The target is a Knr4/Smi1-like domain-containing protein from Hyphomicrobiales.

Target sequence: MMSAGVIRTILQDFHGQIEHGSGATTEEIADCERQLGVRFAGSFADYLQSYGWLSVGTNEIYGLGAEIGLWRRLKEMTLSERTEMYPPLPSYLVAFYNDGFGNQHCLDTRYVVDGEQRIVFWNHEAGPDQTPKFIAGSFADWLRQLIAAE

Starting minibinder sequence: MSEFQKMKADLQAIEARMGEFGPAPLLVAFAKVAKKYLLNADAKELMWQVEDIYEEGKAEGIPDAELARQMLDHVIKVGREKLGQ

Modelled complex:
């Protein structure tokens, strides 16, 4: 609803190369939710629906879409972090961005606050008992931070 | 430094940390480097090739460390071919 226009506005401020998919269907999103055991809400759900996946400069943001490379696949990369990596990603986190150092920026799906799911940092060096560190109150705010840092 | 030498330096930084990842997360690291130095069409083709190496290696049961090495060596090879050194 309101979040799709917000993401477009944020991306208009980026002066480099942007690539994205054509958006994910309700069925594709529901399948991902089912396989990951989560629900998406707020601007992250709007991102998946309107864009599918997103590349901003050299930054790859995982998402959904037909015939996309593994490096863009939200489900497969999150499952890899949960099942193949140490410390294993908790089941309530969905990893959507790798910072280039092995750390994940993740959607925290446990709570919806003001219609948004917060973004947290999963530190591969801090062990499995870590408390994920807060980054942003929403995917839209996270994306704004990413664009501003470019 | 030449463009290839800059790319190789970035790849060497990834190499130093490869043991901290599995081979799937390395695809993202390699994609970032490829986009930094190669034309978009070349970077896209390279990443499909690296994914093929990953998928074939997983299917054949290649150990993660060896698979990561094969993926890295291919990225270096293509970088050398495309950037001329």
């Amino acid at each position: 609803m309101m979040s799709a226009g917000v993401i477009r506005t944020i991306l208009q401020d980026f002066h480099g190369q942007i690539e994205h998919g054509s958006g994910a269907t309700t069925e594709e999103i529901a399948d991902c939710e089912r396989q990951l055991g989560v629900r998406f809400a707020g601007s992250f759900a709007d991102y998946l629906q309107s864009y599918g996946w997103l590349s901003v400069g050299t930054n790859e943001i995982y998402g959904l879409g037909a015939e996309i490379g593994l490096w863009r696949r939200l489900k497969e990369m999150t499952l890899s972090e949960r099942t193949e990596m140490y410390p294993p990603l908790p089941s309530y986190l969905v990893a959507f961005y790798n910072d280039g150092f092995g750390n994940q920026h993740c959607l925290d799906t446990r709570y919806v606050v003001d219609g948004e799911q917060r973004i947290v940092f999963w530190n591969h060096e801090a062990g499995p008992d870590q408390t994920p560190k807060f980054i942003a109150g929403s995917f839209a705010d996270w994306l704004r931070q990413l664009i501003a840092a470019e | 430094m030449s463009e290839f030498q800059k790319m190789k330096a970035d790849l060497q930084a990834i190499e130093a940390r490869m043991g901290e990842f599995g081979p799937a997360p390395l695809l993202v690291a390699f994609a970032k480097v490829a986009k930094k130095y190669l034309l978009n069409a070349d970077a896209k083709e390279l990443m499909w090739q690296v994914e093929d190496i990953y998928e074939e290696g997983k299917a054949e049961g290649i150990p993660d460390a060896e698979l990561a090495r094969q993926m890295l060596d291919h990225v270096i090879k293509v970088g050398r071919e495309k950037l001329g050194q």

All structures and binding effects here are model predictions, and experiments might show something different.

Trial 1. In helix 3 of the starting binder, N40 hydrogen-bonds to target Q17. Does N40→I reduce binding to the target?

Prediction: No, modelled binding holds, and the starting design remains the current lead. Isoleucine rests against target Q17 without the hydrogen bond, which suggests that this bond is dispensable.

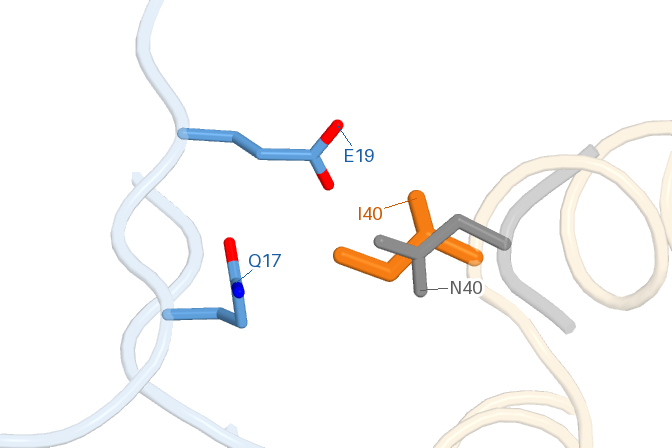
Binder N40→I beside target Q17 and E19, with the old side chain gray, the new one orange and target residues blue. Each close-up shows one of several predicted models, with close polar atoms joined by dashes; the text follows the consensus of the predictions, so the two can differ.

Trial 2. Binder V28, in helix 2, sits against target Y62, W71 and N98. If V28→P were made, would binding suffer?

Prediction: No, binding is expected to improve, and this variant becomes the current lead. Proline keeps those neighbours and adds target M77, while binder F21 gains contact with target H124. The compact ring probably fits this largely hydrophobic site well, and a position near the start of a helix can often accommodate proline.

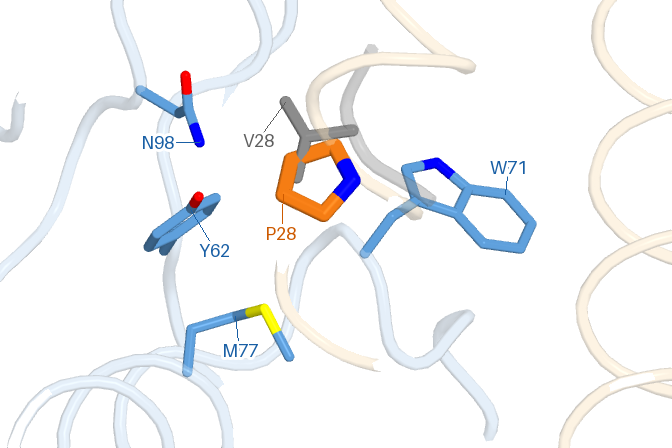
Binder V28→P among target Y62, W71, M77 and N98.

Trial 3. Binder E51, in helix 3, lies along target G69, L70 and W71, hydrogen-bonds to the L70 backbone and forms a salt bridge with target R73. In what direction, if any, would E51→F move binding?

Prediction: Downward, by the model's estimate, so E51 stays. No reliable bound arrangement emerges, leaving the new contacts unknown. Phenylalanine can make neither of glutamate's polar interactions, a plausible cause of the decline.

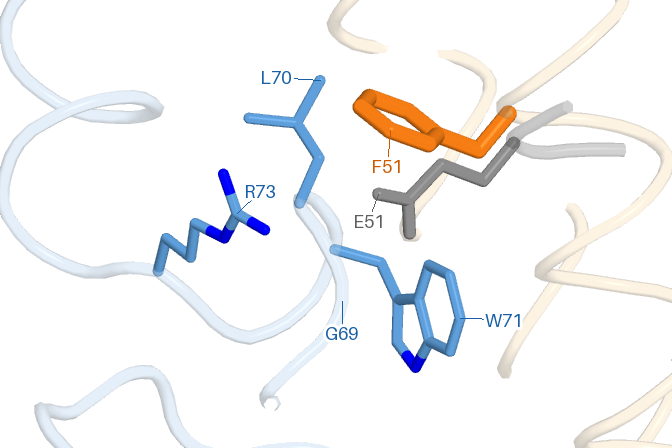
Binder E51→F with target G69, L70, W71 and R73.

Trial 4. Binder Y54, in helix 3, leans on target L70. Does Y54→W reduce binding?

Prediction: Yes, it reduces computed binding, and tyrosine is kept. Tryptophan still meets target L70, but binder E20 and F21 lose their packing against target H124, as does binder E51 against target W71. The larger ring may nudge the binder out of position.

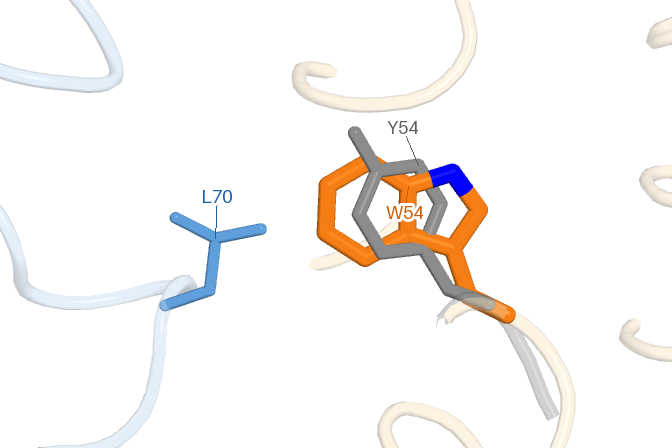
Binder Y54→W next to target L70.

Trial 5. Binder M47, also in helix 3, rests against target W71. If M47→V were made, would binding suffer?

Prediction: Yes, predicted binding would suffer greatly, and the current lead is unchanged. The model cannot place this variant with confidence. Valine is short, branched near the backbone and less suited to a helix, so it may fail to reach the tryptophan as flexible methionine does.

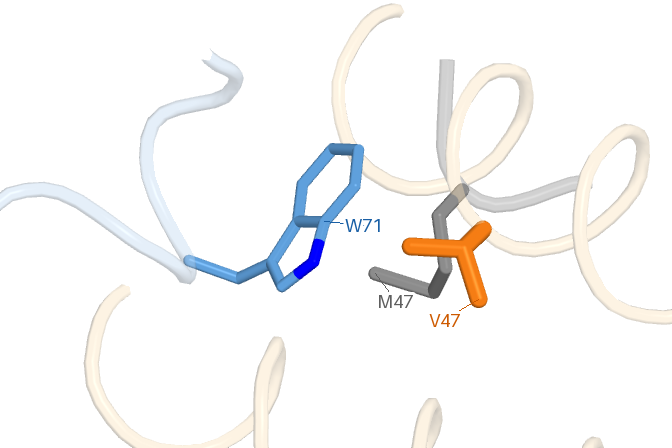
Binder M47→V next to target W71.

Trial 6. Binder P28 nestles among target Y62, W71, M77 and N98. Which way, if at all, would P28→Y move binding?

Prediction: Steeply downward in the model, so proline stays. The complex is too uncertain for its contacts to be read, but tyrosine is probably too large for the space that proline fills.

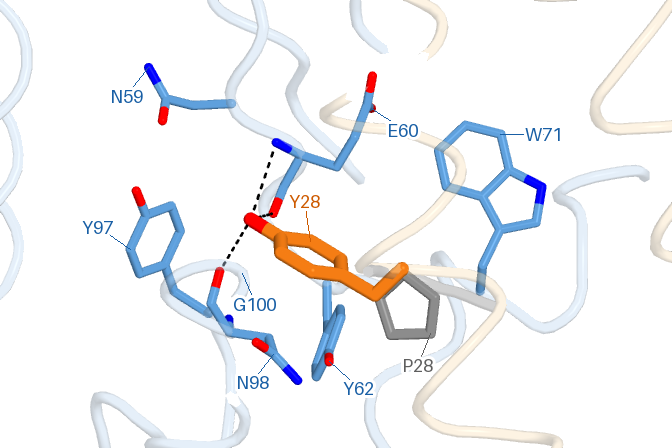
Binder P28→Y with nearby target residues, including Y62, W71 and N98.

Trial 7. Binder K44, in helix 3, forms a salt bridge with target E19. Does K44→E reduce binding?

Prediction: No, it greatly increases predicted binding, and E44 joins P28 in the current lead. Glutamate pairs with target R72, despite lying near the negative target residues E19 and E60. Farther off, the backbones of binder G22 and A24 gain hydrogen bonds to target E84, and binder P25 meets target S80, while some packing elsewhere is lost. The new charge pair and the altered fit apparently outweigh any repulsion.

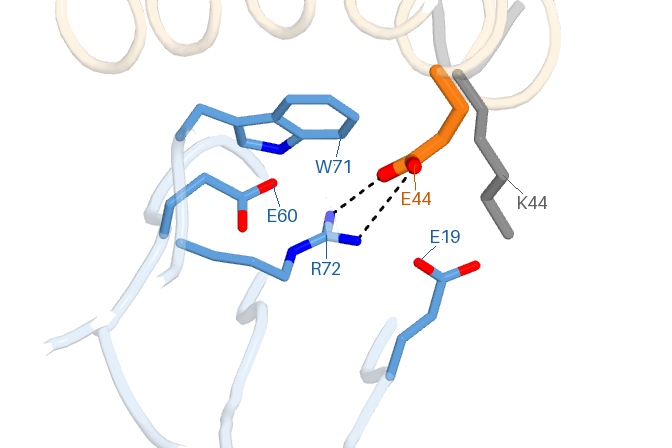
Binder K44→E with target E19, E60, W71 and R72.

Trial 8. Binder K35, in helix 2, touches target T58, hydrogen-bonds to target S55 and forms a salt bridge with target E60, close to the target's positive R72. If K35→R were made, would binding suffer?

Prediction: No, it is expected to hold steady, and the current lead keeps lysine. Arginine bridges to both target E19 and E60, but the bond to S55 is gone and binder N40 loses its hydrogen bond to E19. These gains and losses may cancel.

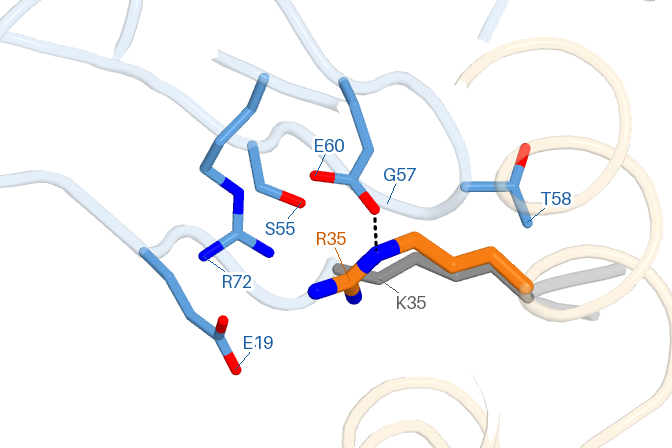
Binder K35→R with target E19, S55, T58, E60 and R72.

Trial 9. Binder R17, in helix 1, hydrogen-bonds to the backbone of target F101 and pairs with target E125, while binder E44 pairs with target R72. In what direction, if any, would R17→M + E44→L move binding?

Prediction: Computed binding falls sharply, and neither mutation is kept. Binder M17 lies against target F101 and binder L44 against target W71, with both salt bridges gone. Hydrophobic contact seems a poor substitute, although this trial cannot divide the blame between the mutations.

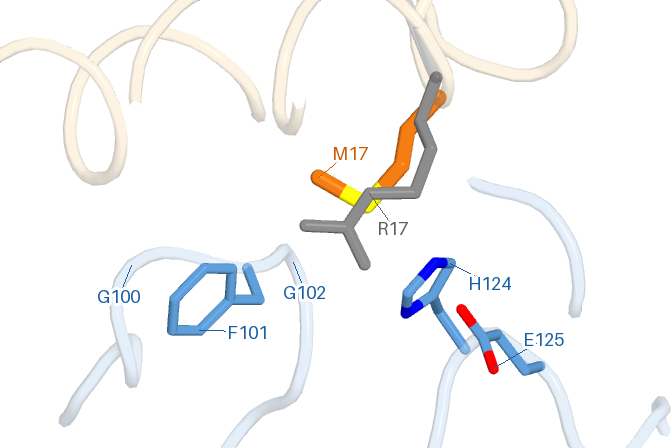
Binder R17→M with target F101, H124 and E125.

Trial 10. Binder E51 hydrogen-bonds to the backbone of target L70 and pairs with target R73, and both it and binder Y54 press against L70. Does E51→W + Y54→L reduce binding?

Prediction: Yes, modelled binding drops, so the current lead stands. Tryptophan spreads over target G69, L70, W71 and R73 without glutamate's polar bonds, and leucine hardly reaches L70. The binder's backbone bonds to target E84 also disappear. Lost polar contact at 51, reduced reach at 54, or both could be responsible.

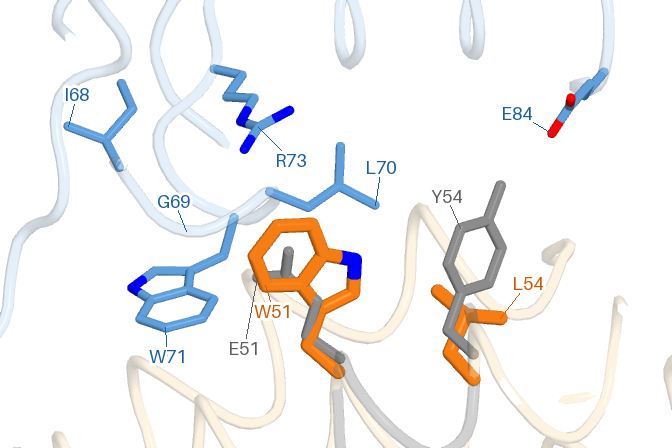
Binder E51→W + Y54→L with target G69, L70, W71, R73 and E84.

Trial 11. Binder R17 bonds to the backbone of target F101 and offers a positive charge to target E125. If R17→E were made, would binding suffer?

Prediction: No, predicted binding would hold steady, and R17 stays. Glutamate sits near the like charge of target E125 but finds a hydrogen bond to target H124. Arginine's interactions therefore look replaceable, which hints, without proving it, that E44→L was the more costly mutation in trial 9.

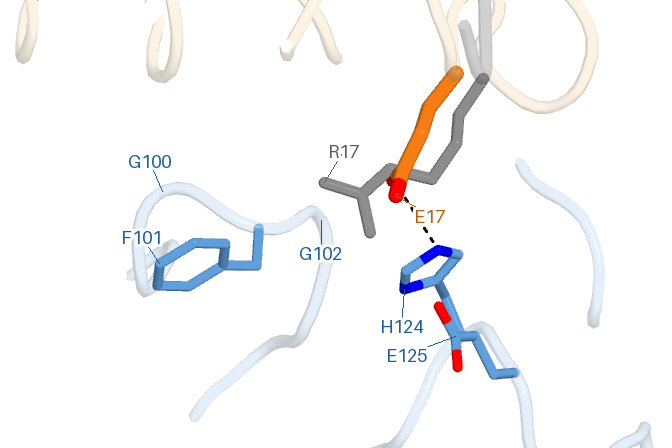
Binder R17→E with target F101, H124 and E125.

Trial 12. In the current lead, binder P28 contacts target Y62, M77 and N98, and binder M47 contacts target W71. In what direction, if any, would P28→F + M47→L move binding?

Prediction: Far downward, according to the model, and both are discarded. Phenylalanine touches target Y62, L70, W71 and M77, and leucine still meets W71, but the binder's backbone bonds to target E84 are lost. Crowding at 28 would agree with the tyrosine result, though the leucine may also contribute.

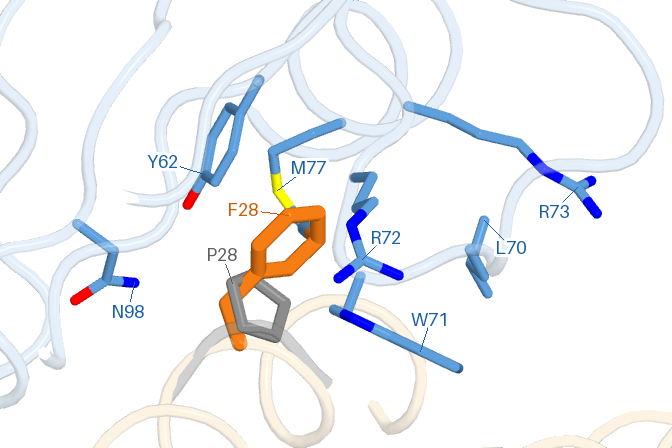
Binder P28→F among target Y62, L70, W71, M77 and N98.

Trial 13. Binder A29, in helix 2, only grazes target N98. Does A29→M reduce binding?

Prediction: No, it increases computed binding, and M29 enters the current lead. Methionine extends to the target loop of G100, F101 and G102, and binder F21 regains contact with G102. Glycines leave a loop's backbone exposed, so a long, flexible side chain can lie close against it. That packing seems to more than repay the loss of the backbone bonds to target E84.

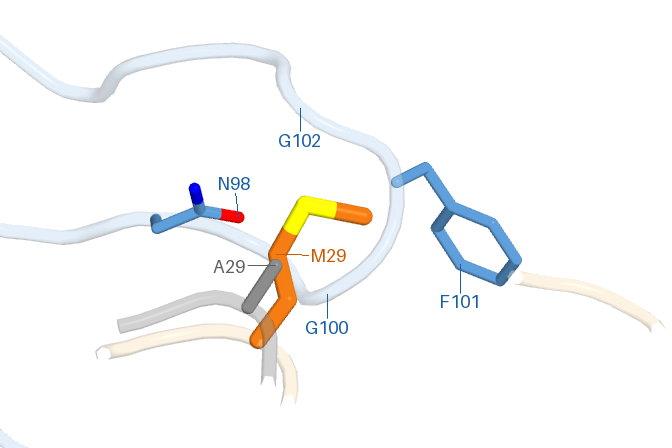
Binder A29→M with target N98, G100, F101 and G102.

Trial 14. Binder F21, in the loop after helix 1, touches target M85, G102 and H124. Binder K35 pairs with target E19 and E60 and contacts target S55 and T58. If F21→L + K35→H were made, would binding suffer?

Prediction: No, modelled binding would stay about level, and neither is adopted. Leucine keeps target G102 and H124, while histidine replaces the salt bridges with a hydrogen bond to target E60. Binder R17 loses its polar bonds, but binder P25 and M29 gain contacts with target N98, which may compensate.

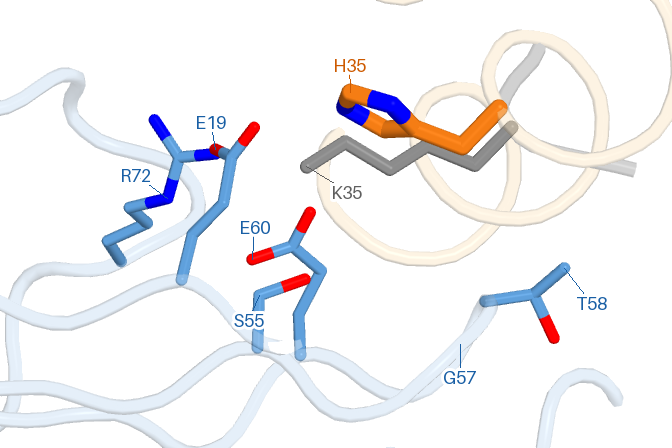
Binder K35→H with target E19, S55, T58 and E60.

Trial 15. The ring of binder F21 spans target M85, G102 and H124. Which way, if at all, would F21→M move binding?

Prediction: Neither way; expected binding stays put, and so does the current lead. Methionine keeps only target M85, and binder E20 loses its hold on target H124, but the backbones of binder G22 and A24 bond to target E84 again. The binder's loop appears to have alternative, similarly favorable ways to settle.

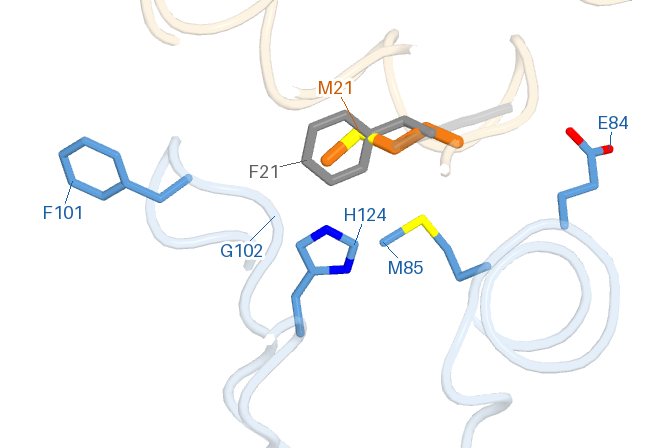
Binder F21→M with target E84, M85, G102 and H124.

Trial 16. Binder G22, in the same loop, just brushes target M85. Binder E51 lies on target G69 and L70, bonds to the L70 backbone and pairs with target R73. Does G22→A + E51→H reduce binding?

Prediction: No, predicted binding increases, and both mutations pass into the current lead. Alanine rests against target E84. Histidine gives up the salt bridge but keeps the backbone hydrogen bond and adds contact with target W71. A ring that also makes this bond may suit the site better than phenylalanine or tryptophan, though neither mutation is tested alone, so the credit cannot be assigned.

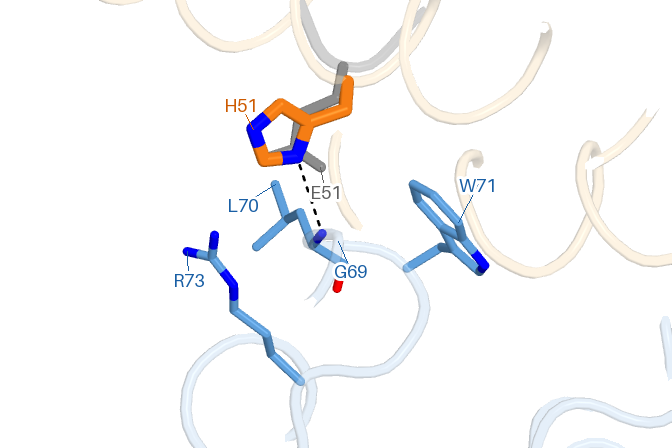
Binder E51→H with target G69, L70, W71 and R73.

Trial 17. Binder K35 forms salt bridges with target E19 and E60 and contacts target S55 and T58. Binder N40 touches target Q17 and hydrogen-bonds to E19. If K35→N + N40→H were made, would binding suffer?

Prediction: No, computed binding would hold, and the current lead is retained. Binder N35 hydrogen-bonds to target E60 and the backbone of target T58, while binder H40 reproduces the old contacts at its position. Neutral hydrogen bonds seem able to stand in for charge on this polar patch.

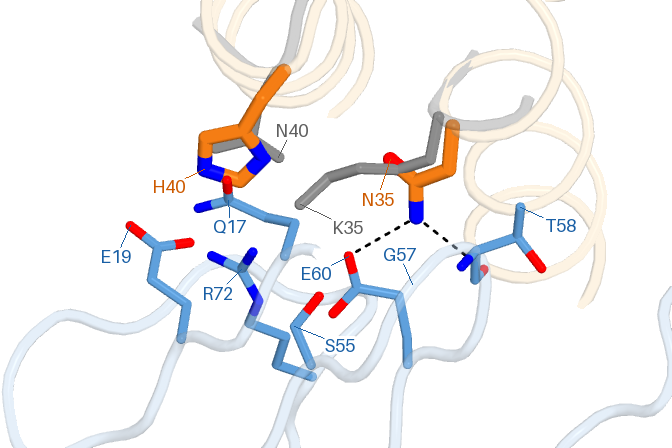
Binder K35→N + N40→H with target Q17, E19, T58 and E60.

Trial 18. Binder L27, in helix 2, lies against target L70 and W71. In what direction, if any, would L27→P move binding?

Prediction: Sharply downward in the model, so leucine stays. No dependable complex is obtained. Proline probably sacrifices leucine's hydrophobic reach, and placing it directly before binder P28 may also distort the helix.

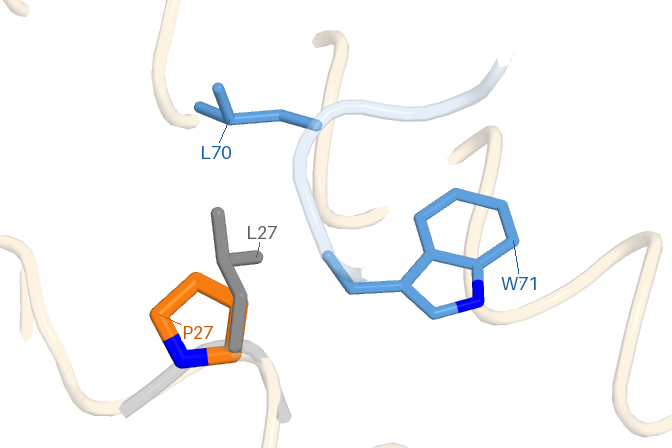
Binder L27→P, overlaid on the earlier design's pose, with target L70 and W71.

Trial 19. Binder A24, early in helix 2, makes only glancing contact with target M77, S80 and E84. Does A24→M reduce binding?

Prediction: No, modelled binding holds, and alanine is retained. Methionine reaches target L70, M77 and S80, but binder P25 loses target S80 and binder P28 loses target W71. The added bulk seems to trade some contacts for others.

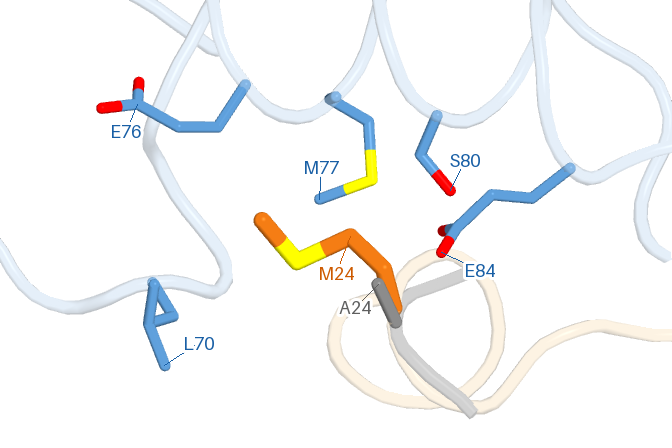
Binder A24→M with target L70, M77, S80 and E84.

The best design overall is the current lead from trial 16. It carries G22→A + V28→P + A29→M + K44→E + E51→H and is predicted to bind far better than the start, with a confidently modelled interface.

Final sequence: MSEFQKMKADLQAIEARMGEFAPAPLLPMFAKVAKKYLLNADAEELMWQVHDIYEEGKAEGIPDAELARQMLDHVIKVGREKLGQ

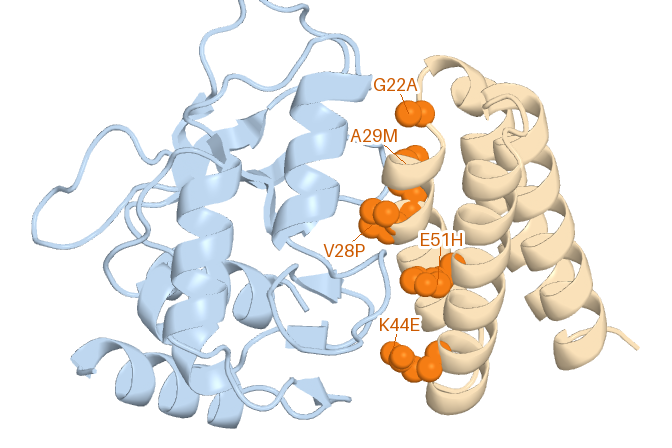
The whole final complex, with the target pale blue, the binder pale orange and side chains that differ from the start as orange spheres.

The predictions favor a binder that closely covers target L70 and W71 and their neighbours, using binder L27, P28, A31, M47, W48, H51 and Y54. Of the residues tried, compact proline does best at 28, leucine at 27, long and flexible methionine at 47, and tyrosine at 54; positions 31 and 48 are untested. At 51, the favored side chains hydrogen-bond to the backbone of target L70, and histidine does best in combination with binder A22. Beyond this core, the predictions favor methionine at binder position 29, reaching the target's G100–G102 loop, and especially glutamate at 44, facing target R72.

The surrounding binder positions 17, 21, 24, 35 and 40 look more forgiving, though every residue tried at 35 is polar and every one at 21 is hydrophobic. The predictions argue against large aromatics at 28, proline at 27, valine at 47, phenylalanine at 51 and tryptophan at 54. They also disfavor combining tryptophan at 51 with leucine at 54, or replacing the charged residues at 17 and 44 together with hydrophobic ones.